Biochemist: The target is a bacterial DUF6957 domain-containing protein.

Target sequence: MKELHEITDLLYGDGKPMSGSKVGQDEAVRIVRERHPYAEYCLVSNWRWLDLDVTQEQRDELVRTNRQPVVIYAHTVIYDSQRKWDVGDFVRTSYLHKFEDDFIFQTLNTIYILIGDGIRTKTSLENLGRIF

Starting minibinder sequence: DPLDDAFRQSIDRFAIAASIAETKGLEDTPDFLHAKELRGAYKRGIDGYLAGTLSGAESERVLRSLIPQLDEIIARNQ

Computed backbone of the complex, before any changes:
């Protein structure tokens, strides 16, 4: 059961508790909209911060393109301003561009608002490729 | 193991489909909106098996049903 075991570990495996937004949803959205008035945003909960085990070459390319080897996997989309994801869908973000105030996870395309607490863990690009 | 094989085959198709959609900017077309629905079914097949609400055979059947649909999307958009 190699594939099932790897998927289970990625989605539900052990990790380090990590705090997200301490303010309510409405206040978190208000902060993001004031700071980034034209950005698309996506509220997520039950999220996992995934540090990616990448090669130096991969890390250098990410840095060159203003990215870091981190993605979020969230079991639950609460709201998506682009309507790309329905409420209750899961999402895996693209790479991190900038992280602000412990809950504003910016990718090059979308701001993800991390609601409530999550889990931080490390994974490989191979393992990440088992979920879409 | 047939369930594990079904997972691997689904993963392979989703990886190809995702690459096509991103490279060609097709994420919002009908085919790739449908692929997003298939992605939901894939996740539900995993979760159903882990929760015990789907047997291994039921999960396998769900996953294998996605493969021809993904293959058609891939073929149309290559």
């Amino acid at each position: 059961m190699k594939e099932l075991h790897e998927i289970t570990d990625l989605l539900y495996g052990d990790g380090k508790p990590m705090s997200g937004s301490k303010v309510g949803q409405d206040e978190a959205v208000r902060i993001v909209r004031e700071r980034h008035p034209y950005a698309e945003y996506c509220l997520v909960s039950n999220w996992r911060w995934l540090d990616l085990d990448v090669t130096q070459e991969q890390r250098d390319e990410l840095v060159r393109t203003n990215r870091q080897p981190v993605v979020i996997y969230a079991h639950t989309v609460i709201y998506d301003s682009q309507r790309k994801w329905d409420v209750g869908d899961f999402v895996r973000t693209s790479y991190l561009h900038k992280f602000e105030d412990d809950f504003i996870f910016q990718t090059l395309n979308t701001i993800y608002i991390l609601i409530g607490d999550g889990i931080r863990t490390k994974t490989s690009l191979e393992n990440l490729g088992r979920i879409f | 193991d047939p369930l594990d094989d079904a997972f691997r085959q689904s993963i392979d198709r989703f990886a190809i489909a995702a690459s096509i959609a991103e490279t060609k900017g097709l994420e919002d077309t009908p085919d790739f909106l449908h692929a997003k629905e298939l992605r939901g079914a894939y996740k539900r097949g995993i979760d159903g098996y882990l929760a015990g609400t789907l047997s291994g055979a039921e999960s396998e059947r769900v996953l294998r049903s996605l493969i021809p649909q993904l293959d058609e999307i891939i073929a149309r958009n290559q």

Structural biologist: All structures and binding outcomes here are computational predictions, not measurements.

Biochemist: Binder Arg39, in helix 2, rests against target Trp85, Phe90 and Phe132 and hydrogen-bonds to both phenylalanines' backbones. Would skipping Arg39 to Phe mean missing a better binder?

Structural biologist: No, predicted binding is about the same, so the starting design remains our reference. The binder shifts, with Phe39 meeting target Phe90, Ile131 and Phe132. New contacts, including a salt bridge from binder Asp28 to target Lys84, may offset hydrogen bonds lost here and at binder Asp4.

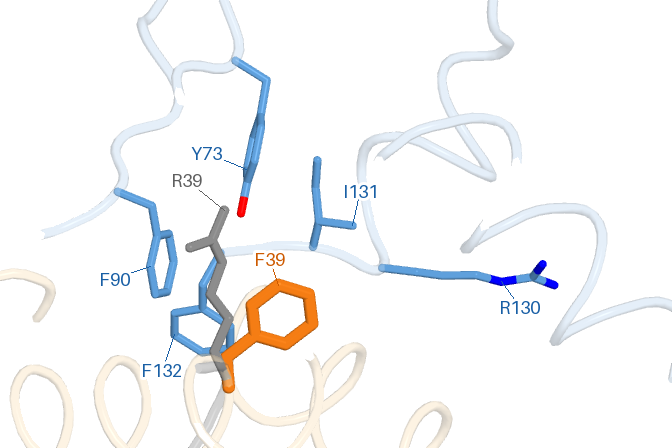
Arg39 (gray) to Phe (orange), with target residues including Phe90, Ile131 and Phe132 in blue. Only one of the repeated predictions is pictured each time, with dashes for its possible hydrogen bonds; a bond that most other predictions lack is treated as absent in the text.

Biochemist: Binder Asp1, in the opening loop, touches target Met1. How would Asp1 to Gly change engagement?

Structural biologist: It weakens predicted engagement, and no reliable pose emerges. Glycine may loosen this end by removing the side chain and adding flexibility.

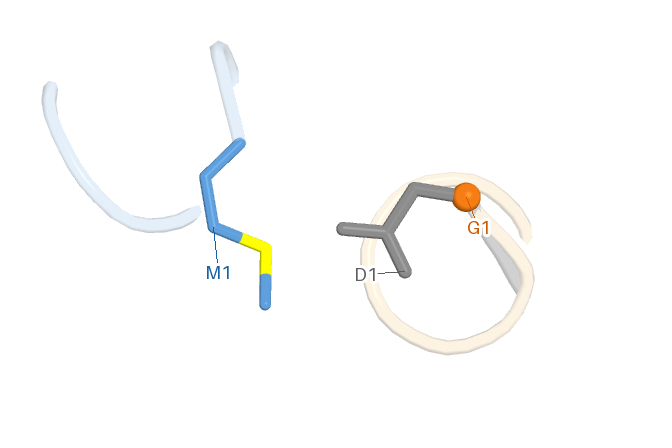
Asp1 to Gly, overlaid on the reference pose beside target Met1.

Biochemist: Binder Ile46, in helix 2, contacts target Ile7. What is the net effect of Ile46 to Leu?

Structural biologist: A predicted gain, making this design the reference. Leu46 still meets target Ile7, while binder Tyr42 trades its hydrogen bond to target Arg130's backbone for contact with Phe132, and binder Ile11 and Ala15 ease off that ring. Leucine's different branching may suit the helix better.

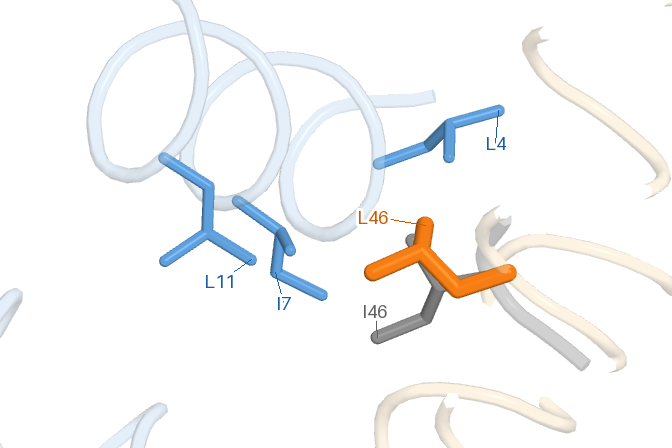
Ile46 to Leu, with target Leu4, Ile7 and Leu11.

Biochemist: Binder Ala15, in helix 1, now only grazes target Phe132. Tell me if Ala15 to Lys compromises binding.

Structural biologist: Yes, modelled binding suffers. Lysine reaches target Gly129 and hydrogen-bonds to its backbone, but that may not repay the cost of confining a long, charged side chain.

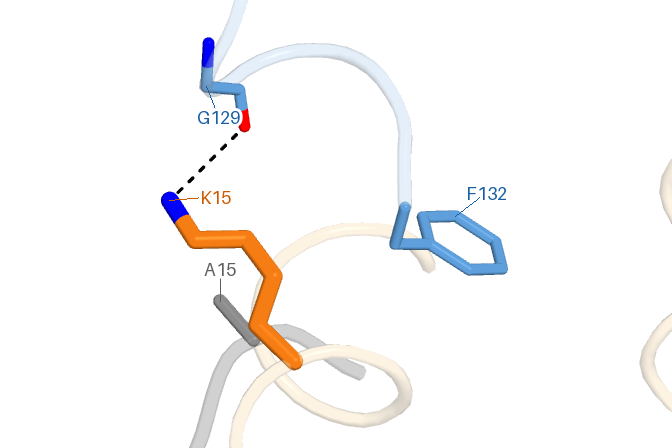
Ala15 to Lys, with target Gly129 and Phe132.

Biochemist: Binder His34, in helix 2, has no consistent target contact. Briefly, what should I expect from His34 to Leu?

Structural biologist: It is expected to diminish binding. Leucine finds no lasting partner either, so the contacts don't explain the decline.

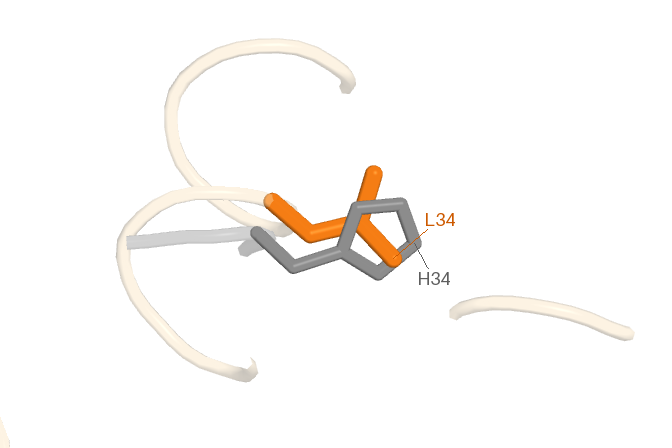
His34 to Leu, with no target residue close enough to show.

Biochemist: Binder Arg8, in helix 1, lies against target Glu3. What consequence does Arg8 to Ala have?

Structural biologist: Predicted binding becomes stronger, and the reference now carries Ala8 with Leu46. Alanine keeps the contact with target Glu3. The arginine shows no salt bridge there, so a small, helix-favoring residue may do the same job more cheaply.

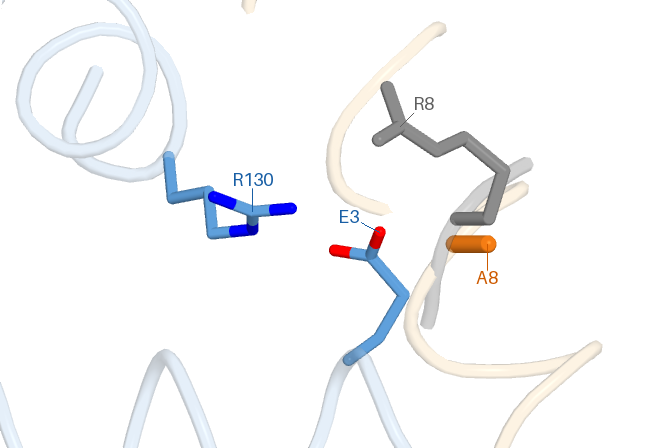
Arg8 to Ala, with target Glu3 and Arg130.

Biochemist: Binder Asp4, in helix 1, touches target Met1, Lys2 and Glu3 and hydrogen-bonds to the backbones of Lys2, Glu3 and Leu4. Would I miss anything by dropping Asp4 to Glu?

Structural biologist: No, drop it; predicted binding falls sharply. The bond to target Lys2 disappears, binder Phe7 and Ile11 lose target Ile7, and Ile11 also loses target Arg130. Aspartate probably caps the start of the target's helix at a spacing that the longer glutamate cannot match.

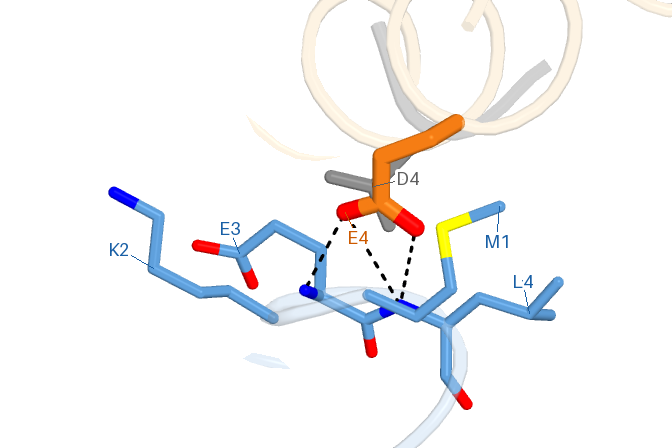
Asp4 to Glu, with target Met1, Lys2, Glu3 and Leu4.

Biochemist: Binder Arg39 still holds target Trp85, Phe90 and Phe132. How would Arg39 to Phe change engagement in the current reference?

Structural biologist: It greatly weakens predicted engagement. Phe39 again meets target Phe90, Ile131 and Phe132 in a shifted pose, without arginine's hydrogen bonds. Binder Asp1 loses target Met1, and binder Asp4 loses target Lys2. This time binder Asp28 gains no salt bridge, which may be why the same replacement costs more.

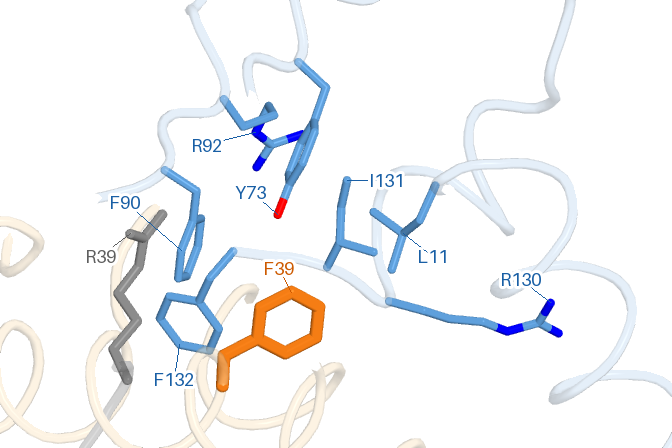
Arg39 to Phe, with target residues including Phe90, Ile131 and Phe132.

Biochemist: Binder Gly40, in helix 2, has no regular partner on the target. What is the net effect of Gly40 to Arg?

Structural biologist: A gain in predicted binding, so Arg40 joins the reference. It lies against target Asp86 and forms salt bridges with Asp86 and Asp89. Complementing this acidic loop probably helps, and replacing glycine may also steady the helix.

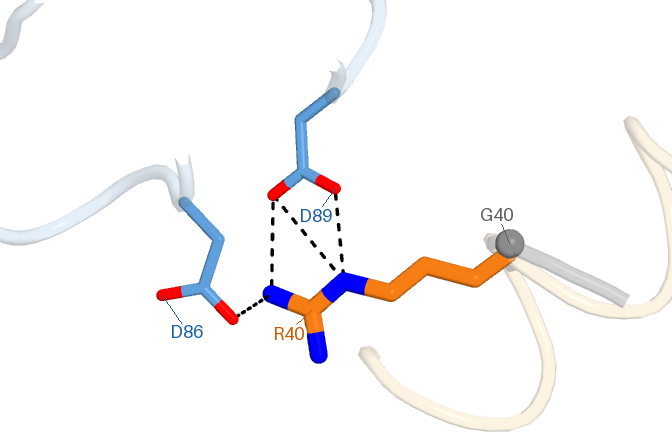
Gly40 to Arg, with target Asp86 and Asp89.

Biochemist: Binder Ile11, in helix 1, contacts target Ile7 and Arg130. Does Ile11 to Val compromise binding?

Structural biologist: No, computed binding is about the same, and the reference keeps isoleucine. Valine retains target Arg130 but loses Ile7, suggesting that this particular contact adds little.

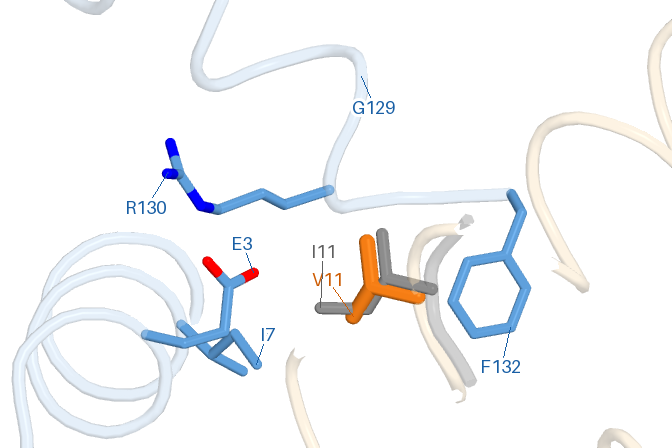
Ile11 to Val, with target residues including Ile7 and Arg130.

Biochemist: Binder Lys43, in helix 2, hydrogen-bonds to target His75 and leans on Phe90. In short, what is expected of Lys43 to Thr?

Structural biologist: Binding is expected to diminish greatly, with no dependable pose to inspect. Threonine is probably too short to reach those partners, and it lacks lysine's charge.

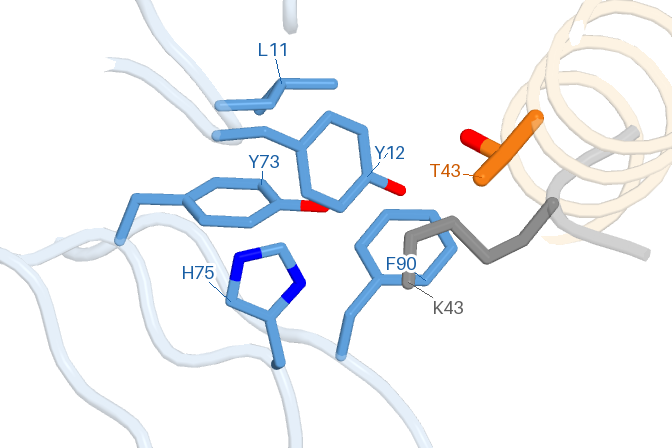
Lys43 to Thr, with target residues including Tyr73, His75 and Phe90.

Biochemist: What consequence does Arg39 to Leu have, given that binder arginine's backbone bonds to target Phe90 and Phe132?

Structural biologist: Predicted binding becomes far weaker, and the binder's placement is uncertain. Leucine's side chain cannot donate those hydrogen bonds, which likely matters.

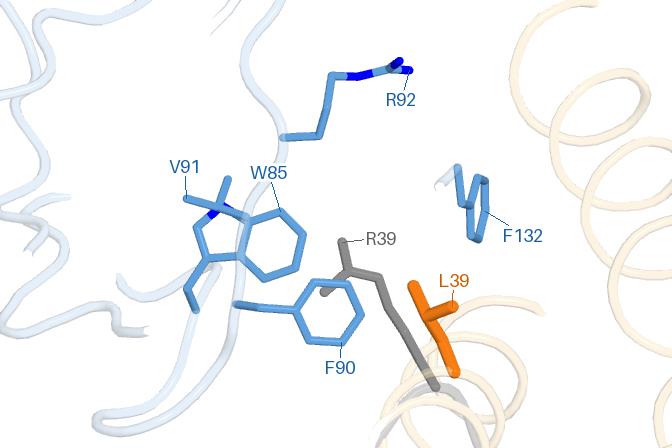
Arg39 to Leu, with target residues including Trp85, Phe90 and Phe132.

Biochemist: Binder Phe14, in helix 1, sits against target Phe132. Would leaving out Phe14 to Trp cost me a better design?

Structural biologist: No, modelled binding declines steeply. Tryptophan still touches target Phe132, so the contacts offer no explanation, though the larger ring may fit less comfortably.

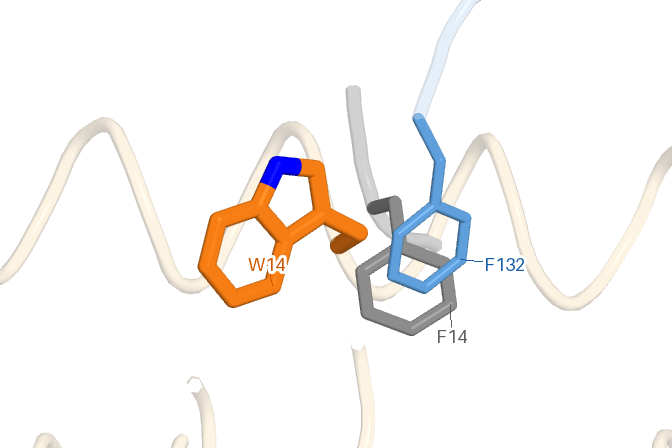
Phe14 to Trp, with target Phe132.

Biochemist: Binder Ser59, in helix 3, makes no sustained target contact. How would Ser59 to Phe change engagement?

Structural biologist: It weakens predicted engagement. Phe59 only brushes target Leu4. Some contacts appear elsewhere, but binder Ile11 and Leu46 both lose target Ile7, so the added bulk may disturb the existing packing.

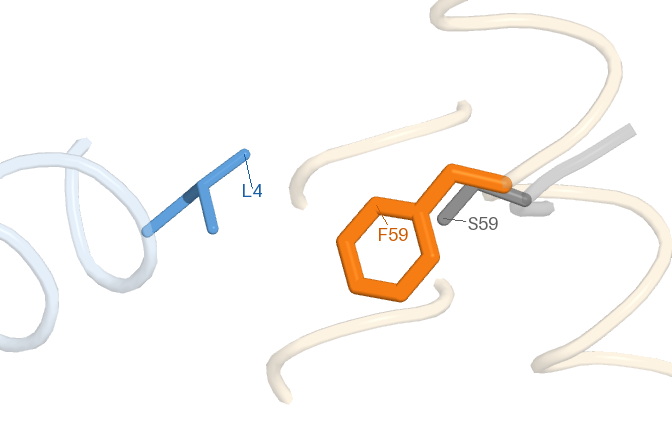
Ser59 to Phe, with target Leu4.

Biochemist: Back at binder Arg39, among target Trp85, Phe90 and Phe132, what is the net effect of Arg39 to His?

Structural biologist: A large predicted loss, without a trustworthy pose. Histidine can form hydrogen bonds, but it is usually neutral and probably lacks the necessary reach.

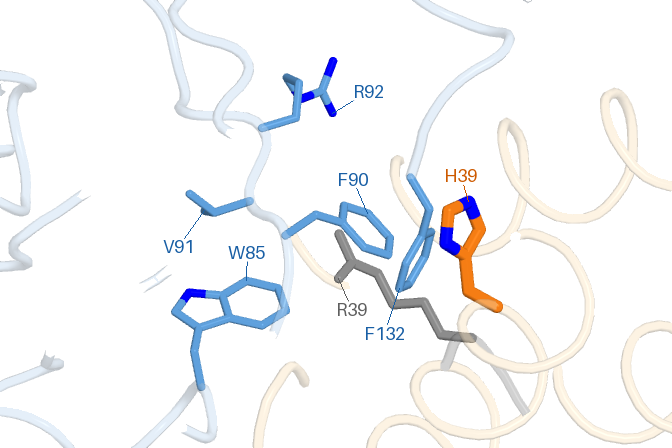
Arg39 to His, with target residues including Trp85, Phe90 and Phe132.

Biochemist: Binder Lys36, in helix 2, hydrogen-bonds to target Lys84's backbone. Tell me if Lys36 to Ser compromises binding.

Structural biologist: Yes, severely, according to the prediction, which settles on no clear arrangement. Serine presumably cannot span the gap to that loop.

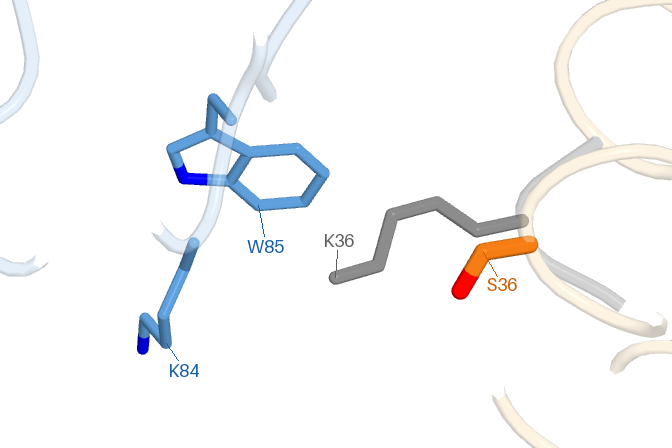
Lys36 to Ser, with target Lys84 and Trp85.

Biochemist: Binder Arg40 pairs with target Asp86 and Asp89. What is the expected effect of Arg40 to Tyr?

Structural biologist: Much weaker binding is expected. The pose is too uncertain to assign contacts, but neutral tyrosine cannot make those salt bridges, a likely cause.

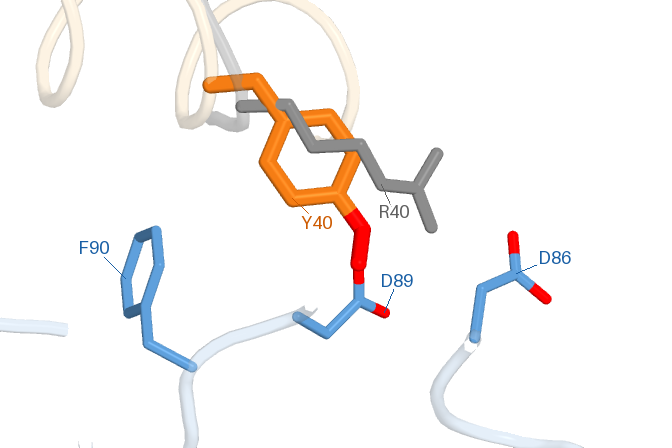
Arg40 to Tyr, with target Asp86, Asp89 and Phe90.

Biochemist: Which design comes out best overall?

Structural biologist: The one combining Ile46 to Leu, Arg8 to Ala and Gly40 to Arg. It is predicted to bind far better than the starting design, with a confidently modelled interface.

Its sequence: DPLDDAFAQSIDRFAIAASIAETKGLEDTPDFLHAKELRRAYKRGLDGYLAGTLSGAESERVLRSLIPQLDEIIARNQ

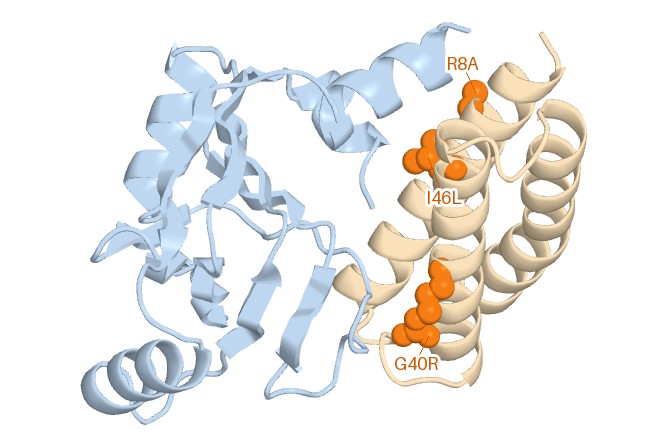
The whole complex, with the target pale blue, the binder pale orange, and binder Ala8, Arg40 and Leu46 as orange spheres.

Biochemist: So what does this target want from a binder?

Structural biologist: The predictions favor long, positively charged side chains along binder helix 2: Lys36 for target Lys84's backbone, Arg39 for the backbones and rings of target Phe90 and Phe132, Arg40 for target Asp86 and Asp89, and Lys43 for target His75.

Along the target's first helix, they favor a short, capping Asp4 on the binder, with Asp1 retained, a small Ala8, and Leu46 against target Ile7. Binder Phe7, Tyr49 and Leu50 add packing there, and Asp47 hydrogen-bonds to target Tyr12, though no replacement tests these. Binder position 11 accepts isoleucine or valine.

The predictions argue against shortening or neutralizing the binder's basic cluster, even though Phe39 is tolerated in the starting design. They also disfavor lengthening binder Asp4, enlarging Phe14, or placing lysine at 15, leucine at 34 or phenylalanine at 59.